# Binding a charged surface on the ferric uptake regulation protein

A surface crowded with charges poses a hard chemical problem. Its lysines, arginines and carboxylates are already well solvated, so a binder has to replace the water it displaces with suitable partners while finding some nonpolar area to bury. The site considered here, on the bacterial ferric uptake regulation protein, is such a surface. All structures and outcomes below are computational predictions, and none is measured by experiment.

Target sequence: MTIKLLKNFLKDKGLKFTKEREEIIREIENTNGHFDPDELYVKMKSKGAKVSRASIYRTINLLLECGAIEVVENVDRHKHYEKISDKNHHDHMICLKCGKVIEFHSPTLEMLQKELCDKENFTHLRHSLEIYGYCRDCSKK

Starting minibinder, 88 residues: QRRLIVTITQAQLDRLSIEELVALGEAAMRANGFTLSEIENVQFLVAPDPNEGGDDDDDDDPDYYAPFEIPFADLYYRALYLERRRNQ

Folding the sequences together gives this model.
């Protein structure tokens, strides 16, 4: 899934799907959960892969741009990344008062987005939907 | 808001440890009067090495030679995270 998405994205941008990029993406596909660029580099080098940190950062940037992964920030303030999949894709409700983030996924919304893109012959790569408001605890009527 | 750009090569990024990269960024901050509160304004600019051209796969890829930025804060906090894990 991730390789196909990136291949199509690279083709549209006139960029090559290099052997080094393929190795990095396959490592990301075989990673469960979160990863960061340094962990990925160390893991791949321990397996004898011929990769550079620069290629890893460039590949991560391409995957972010085409919507195959997303940034996950934690309290340690260093960034992690996670694969985006149809099963794990989440949109967000954000409380403006307390900052609570409620993740949700709606197959109906995904279907409507696809229909809109199809009507315009628009190639959908990724989307971000955020709903701002007040959570149950912060809502006052 | 002022920015600090610290230029490094792809070879430096690949060969230096995360601690050594952080030391470069910290030294640049000190030399330019940047404090830790300004760390989000500090970037590494990674430039291609003039003599480190890629193999045949890289020759036709314009992205391989494009410079890119890494936020110094990401490296700094990752190094702190790793240091804490070694001390456990």
């Amino acid at each position: 899934m991730t390789i196909k998405l990136l291949k199509n994205f690279l083709k549209d941008k006139g960029l090559k799907f290099t052997k080094e990029r393929e190795e990095i993406i396959r490592e990301i596909e075989n990673t469960n959960g979160h990863f960061d660029p340094d962990e990925l580099y160390v893991k791949m080098k321990s397996k004898g892969a011929k990769v550079s940190r620069a290629s890893i950062y460039r590949t991560i940037n391409l995957l972010l741009e085409c919507g195959a992964i997303e940034v996950v920030e934690n309290v340690d303030r260093h960034k992690h990344y996670e694969k985006i999949s149809d099963k794990n894709h989440h949109d967000h409700m954000i409380c403006l008062k307390c900052g609570k983030v409620i993740e949700f996924h709606s197959p109906t919304l995904e279907m409507l987005q696809k229909e809109l893109c199809d009507k315009e012959n628009f190639t959908h790569l990724r989307h971000s939907l955020e709903i701002y408001g007040y959570c149950r605890d912060c809502s006052k009527k | 808001q002022r920015r600090l750009i610290v230029t490094i090569t792809q070879a430096q990024l690949d060969r230096l440890s995360i601690e050594e990269l952080v030391a470069l960024g910290e030294a640049a901050m000190r030399a330019n009067g940047f404090t830790l509160s300004e760390i989000e304004n500090v970037q590494f600019l990674v430039a291609p090495d003039p003599n480190e051209g890629g193999d045949d796969d890289d020759d036709d890829d314009p992205d391989y030679y494009a410079p890119f930025e890494i936020p110094f804060a990401d490296l700094y906090y990752r190094a702190l995270y790793l240091e804490r894990r070694r001390n456990q």

In the computed complex, the binder's first helix and third strand lie against the target helix carrying Arg53, Ala54, Tyr57 and Arg58. An aspartate-rich binder loop passes target Lys16 and Arg21, and the binder's third helix meets the target around Asp36 and His78.

Each round makes one or two replacements in the baseline, the best design so far.

## The first helix and its surroundings

Round 1 makes L13F, and the modelled interaction gets stronger. Binder Leu13 rests against target Arg53 and Ala54, with a hydrogen bond from its backbone to Arg53. Phenylalanine keeps these contacts and also reaches target Tyr57, so the larger ring probably helps by covering more nonpolar surface. Elsewhere, binder Glu40 gains a salt bridge to target Arg77. Phe13 enters the baseline.

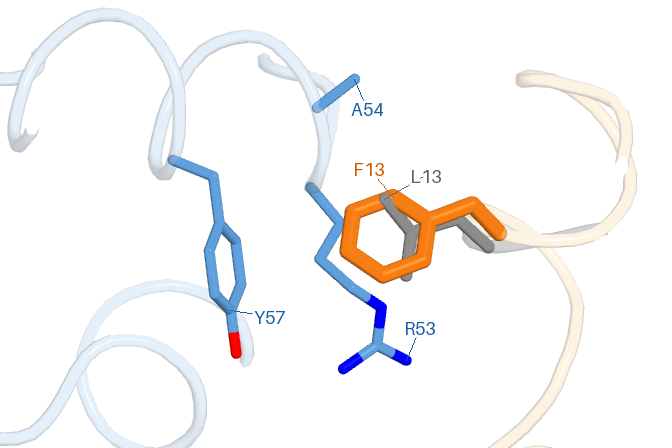
L13F beside target Arg53, Ala54 and Tyr57, with the old side chain gray, the new one orange and target residues blue. Here and below, any dashes link polar atoms that lie close in one sampled model; the text goes by what most predictions agree on, which may be fewer bonds.

In round 2, F13M/Y81A is disfavored by the calculation. Methionine touches the same target residues as Phe13, whereas Ala81 all but loses the tyrosine's contact with target His78. Salt bridges from binder Asp74 to target Lys79 and from binder Arg85 to target Glu39 also disappear. A loosened third helix is a plausible cause, though either replacement could contribute, and neither is kept.

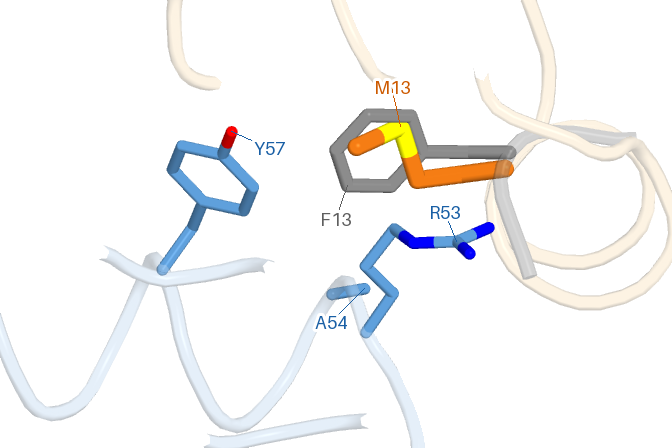
F13M with target Arg53, Ala54 and Tyr57.

L16E, in round 3, leaves the modelled interaction essentially unchanged. Binder residue 16 hydrogen-bonds to target Arg53 through its backbone, which leucine and glutamate offer alike. The added charge finds no partner, and Leu16 stays.

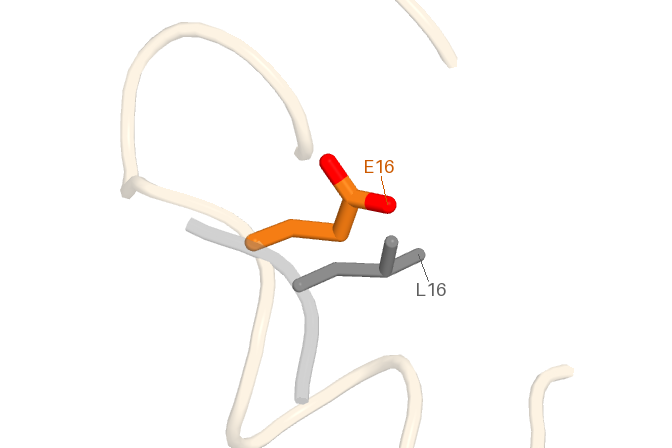
L16E, with no target residue near enough to be drawn.

Round 4 combines Q10D/F13L, and the calculation has no clear preference. Asp10 turns the glutamine's hydrogen bond with target Arg58 into a salt bridge, while Leu13 gives up target Tyr57. Given round 1, a gain at one position may offset a loss at the other. The baseline stands.

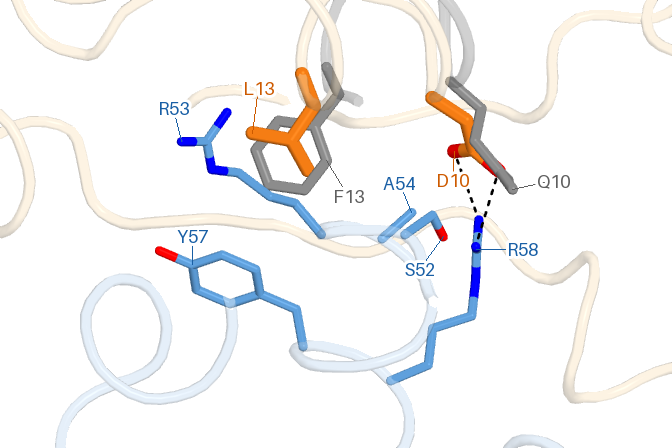
Q10D/F13L near target Arg53, Ala54, Tyr57 and Arg58.

## The third strand, third helix and neighboring contacts

With F68L/R78Q in round 5, the modelled interaction strengthens. Leu68 lies against target Ala54, Tyr57 and Arg58, as the phenylalanine does. Gln78 exchanges the arginine's salt bridge to target Asp36 for a hydrogen bond, stays against Asp38 and His78, and loses Pro37, Tyr57 and Lys79. These contacts do not explain the gain, and the credit cannot be divided. Both replacements are carried forward.

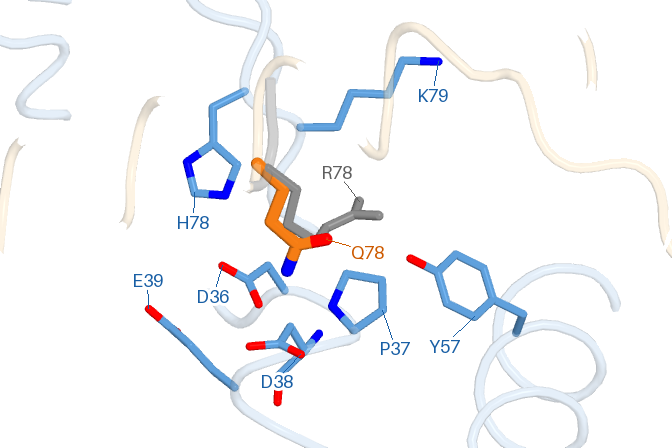
R78Q among target Asp36, Asp38, Tyr57, His78 and Lys79.

Round 6, Q10K/D57W, makes little difference to the calculation. Lys10 still touches target Ala54 but loses the hydrogen bond to Arg58. In the binder loop, Trp57 leans on target Lys19, where the aspartate has no lasting partner. The two effects may cancel, or both may be small, and the pair is set aside.

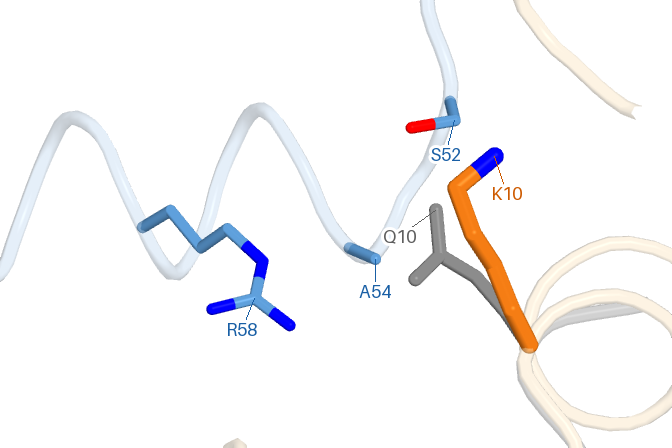
Q10K near target Ser52, Ala54 and Arg58.

Round 7 introduces L21Y/E40F, and the modelled interaction gets much weaker. Tyr21 makes fuller contact with target Arg53 than leucine does, and Phe40 lies against target Arg77 in place of a salt bridge. The backbones of binder Asp14 and Leu16 lose their hydrogen bonds to target Tyr41 and Arg53, respectively. The missing charge pair, crowding around Arg53, or both could be responsible. The baseline is retained.

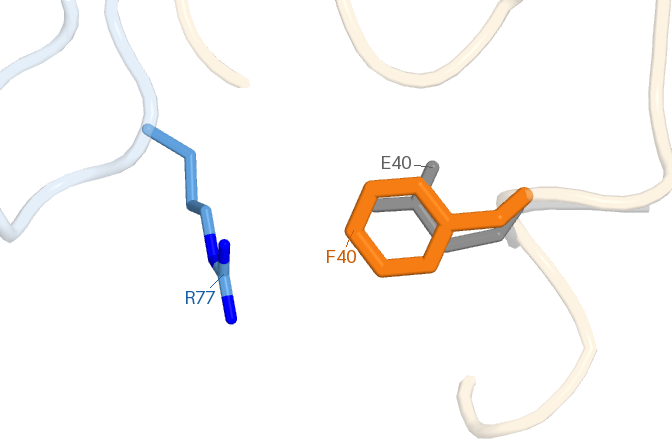
E40F beside target Arg77.

In round 8, D14A/L68M is disfavored by the calculation, so neither replacement is adopted. Binder Asp14 hydrogen-bonds to target Tyr41 and the backbone of Arg53, and touches Ser52, whereas alanine only grazes this area. Met68 keeps all of the leucine's partners. The lost polar contacts are therefore the likelier cause, although methionine is not tested alone.

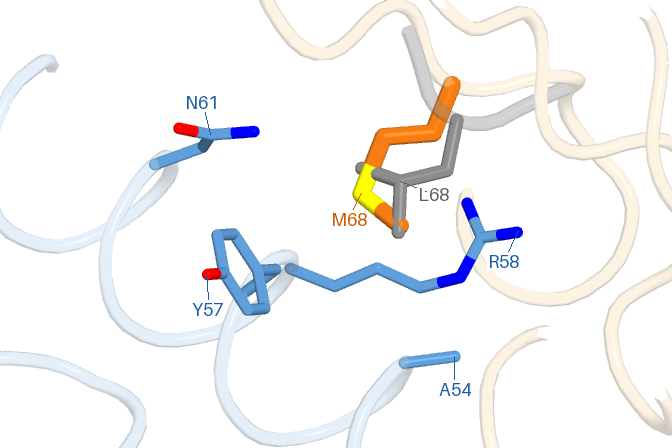
L68M with target Ala54, Tyr57, Arg58 and Asn61.

Q10F/F13L, in round 9, comes out level with the baseline, which stays. Phe10 keeps target Ala54 but has no hydrogen bond to Arg58, and Leu13 again falls short of target Tyr57. The contacts do not show what compensates. The advantage of Phe13 may depend on its neighbors.

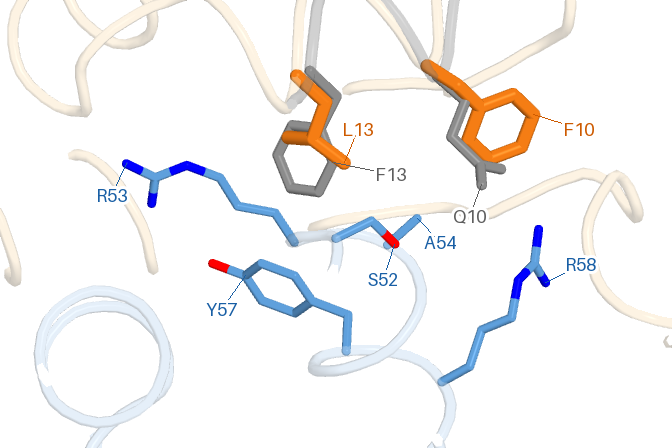
Q10F/F13L near target Arg53, Ala54, Tyr57 and Arg58.

## Polar contacts around target Asp38, Tyr41 and Arg77

Round 10 makes E40D/L82K, which the calculation favors. Asp40 preserves the salt bridge to target Arg77 with a shorter side chain. Leu82 hardly reaches target Asp38, but lysine forms a salt bridge with it, and binder Gln78 moves its hydrogen bond from target Asp36 to the backbone of Asp38. Placing a positive charge by this acidic patch is a reasonable explanation, though its effect is not isolated. Both replacements join the baseline.

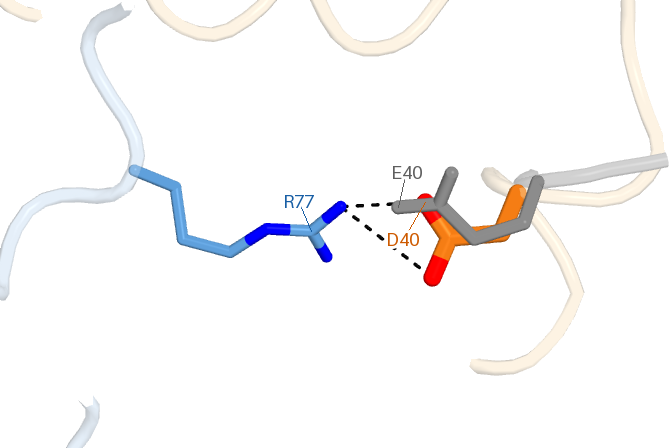
E40D beside target Arg77.

D14I/D57E weakens the modelled interaction in round 11 and is dropped. Ile14 still touches target Ser52 but loses the hydrogen bonds to Tyr41 and to the backbone of Arg53 and Ala54. Glu57 gains one to the backbone of target Lys19. Backbone amides at the start of a helix are good partners for a carboxylate, so binder Asp14 may cap the target helix in a way that isoleucine cannot.

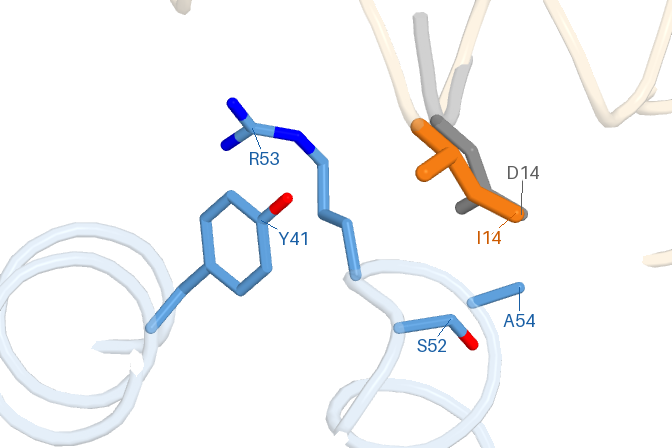
D14I with target Tyr41, Ser52, Arg53 and Ala54.

Round 12 restores two starting residues with F13L/Q78R, and the modelled interaction gets weaker. Leu13 loses target Tyr57, while Arg78 regains the salt bridge to target Asp36 but lets go of Asp38. Binder Ile18 and Leu21 also lose contact with the target. The result agrees with rounds 1 and 5 without separating the two positions, and Phe13 and Gln78 remain.

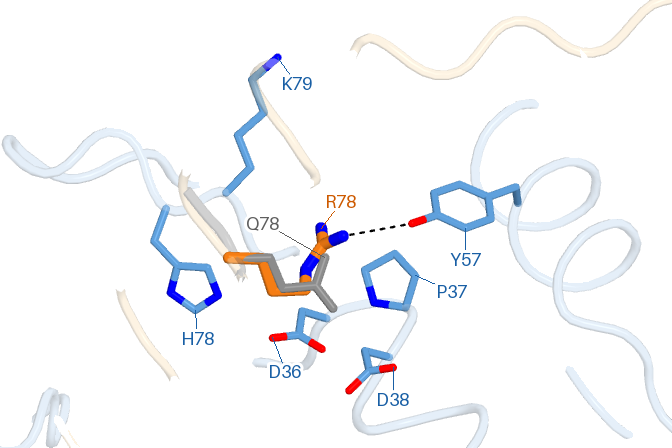
Q78R near target Asp36, Asp38, Tyr57 and His78, with the old binder superimposed on the new pose.

## Around target Arg58 and the binder's acidic loop

Round 13 makes Q10F/I18P, to which the calculation is indifferent. Phe10 adds contact with target Arg58 to that with Ala54, while Pro18 largely withdraws from target Asp38. Binder Lys82 picks up a salt bridge to target Asp36, and binder Asp60 loses one to target Lys16. Gains and losses appear to balance, and the baseline holds.

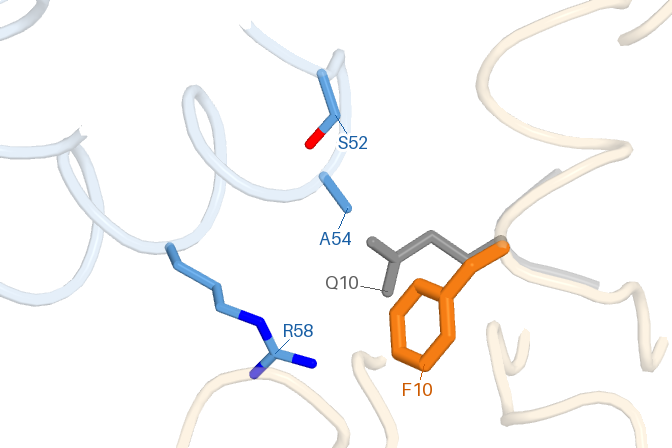
Q10F near target Ser52, Ala54 and Arg58.

Round 14 tests Y64F, with no appreciable change in the modelled interaction. Either ring only brushes target Arg58, suggesting that the hydroxyl contributes little in this baseline. Tyr64 is kept.

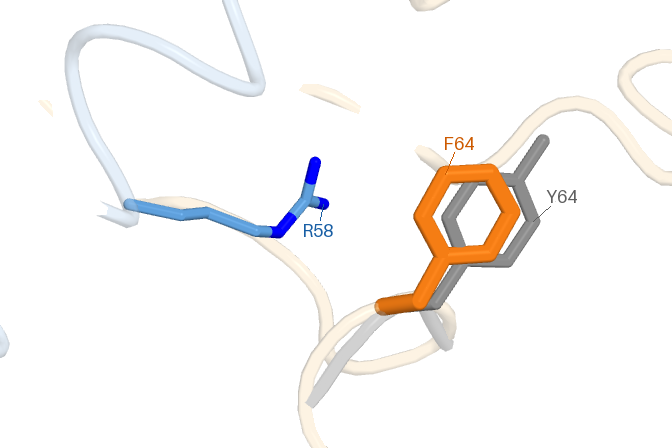
Y64F beside target Arg58.

In round 15, Q10A/R85K is favored by the calculation. Both positions lose contact: Ala10 no longer sits steadily on target Ala54, and Lys85 lacks the arginine's salt bridge to target Glu39. Meanwhile, binder Asp14 gains a hydrogen bond and packing with target Tyr41, and binder Asp61 settles against target Leu15. The benefit may be indirect, since the contacts at the replaced positions do not account for it. Both replacements pass into the baseline.

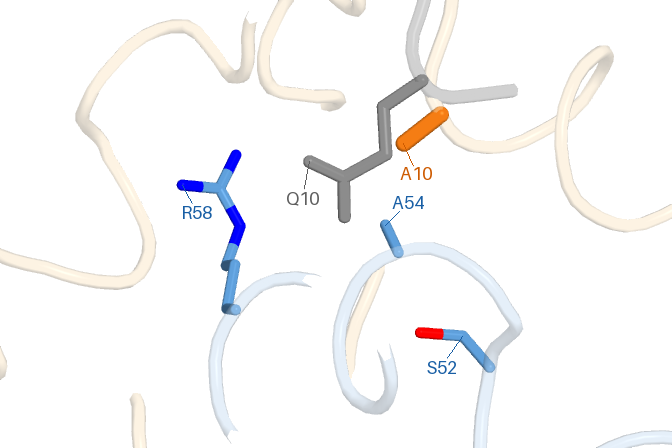
Q10A near target Ser52, Ala54 and Arg58.

Round 16 brings D14K/L68T, and the modelled interaction weakens. Lys14 keeps only the hydrogen bond from its backbone to target Tyr41 and puts a positive charge near Arg53. Thr68 hydrogen-bonds to target Arg58 but gives up the leucine's packing across Ala54, Tyr57 and Arg58. Either loss could explain the result, and neither replacement is kept.

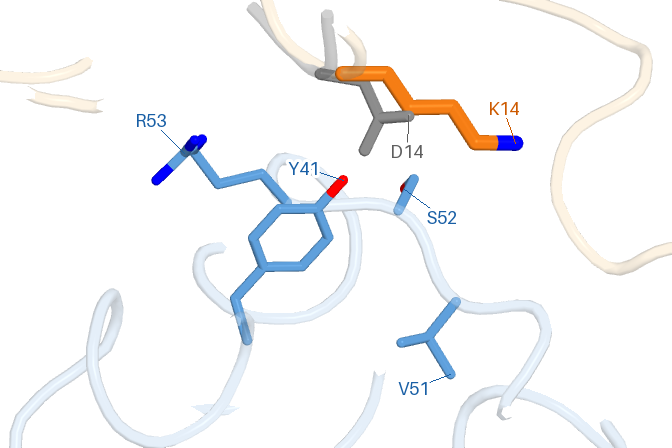
D14K with target Tyr41, Val51, Ser52 and Arg53.

With G54I/D56E in round 17, the modelled interaction stays about the same. Neither binder loop position has a lasting target contact before or after. Binder Asp58 is no longer close to the like charge of target Glu20, but this brings no evident benefit, and the baseline is unchanged.

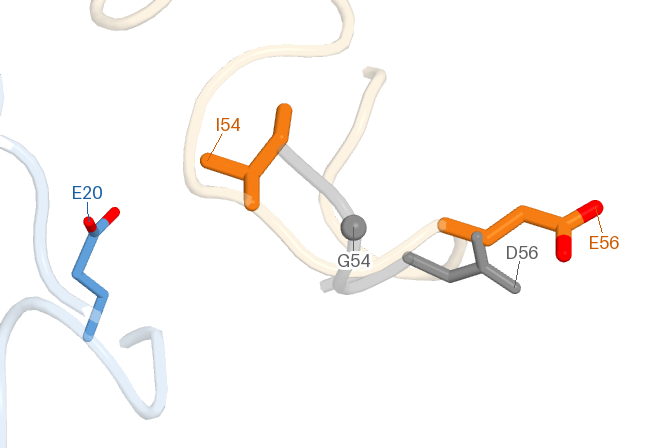
G54I/D56E and target Glu20, with the old binder superimposed on the new pose.

## The interface as a whole

The best design is the baseline from round 15, which carries Q10A/L13F/E40D/F68L/R78Q/L82K/R85K. Its modelled interaction is much stronger than that of the starting design, and its interface is predicted with confidence.

Final sequence: QRRLIVTITAAQFDRLSIEELVALGEAAMRANGFTLSEIDNVQFLVAPDPNEGGDDDDDDDPDYYAPLEIPFADLYYQALYKERKRNQ

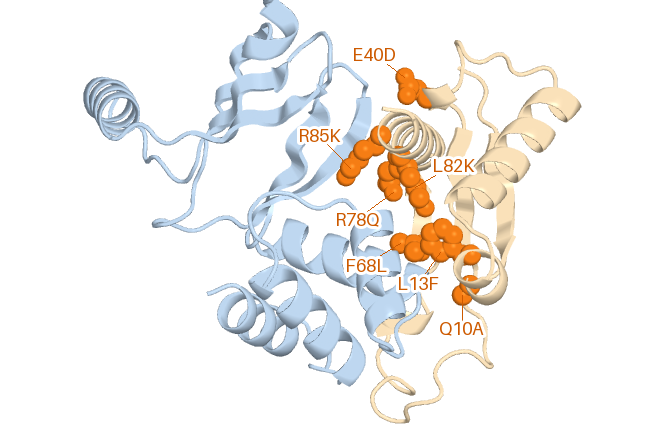
The whole final complex, with the target pale blue, the binder pale orange and side chains that differ from the start as orange spheres.

The predictions favor nonpolar cover over target Ala54 and Tyr57, supplied by binder Phe13, Leu68 and the unchanged Ile70. Phe13 is the only gain shown by a single replacement, although leucine there is tolerated alongside some changes at position 10. Beside this patch, the predictions favor aspartate at binder position 14, facing target Tyr41 and the backbone of Arg53. Every round that removes it is disfavored, though always with a second replacement present.

Around that center, the favored design matches charges locally. Binder Asp40 meets target Arg77, binder Asp74 meets target Lys79, and the acidic loop pairs with target Lys16 and Arg21. At target Asp38, the binder offers positive Lys82 and neutral, hydrogen-bonding Gln78, while binder Tyr81 rests on target His78. Binder position 10 can be as small as alanine.

The predictions argue against nonpolar or positive side chains at binder position 14 and, most strongly, against aromatic residues at 21 and 40 together. Threonine at 68 and alanine at 81 are also suspect, each having appeared in a disfavored pair. Nor does every possible salt bridge need to be made, since the favored design does without arginine at both 78 and 85.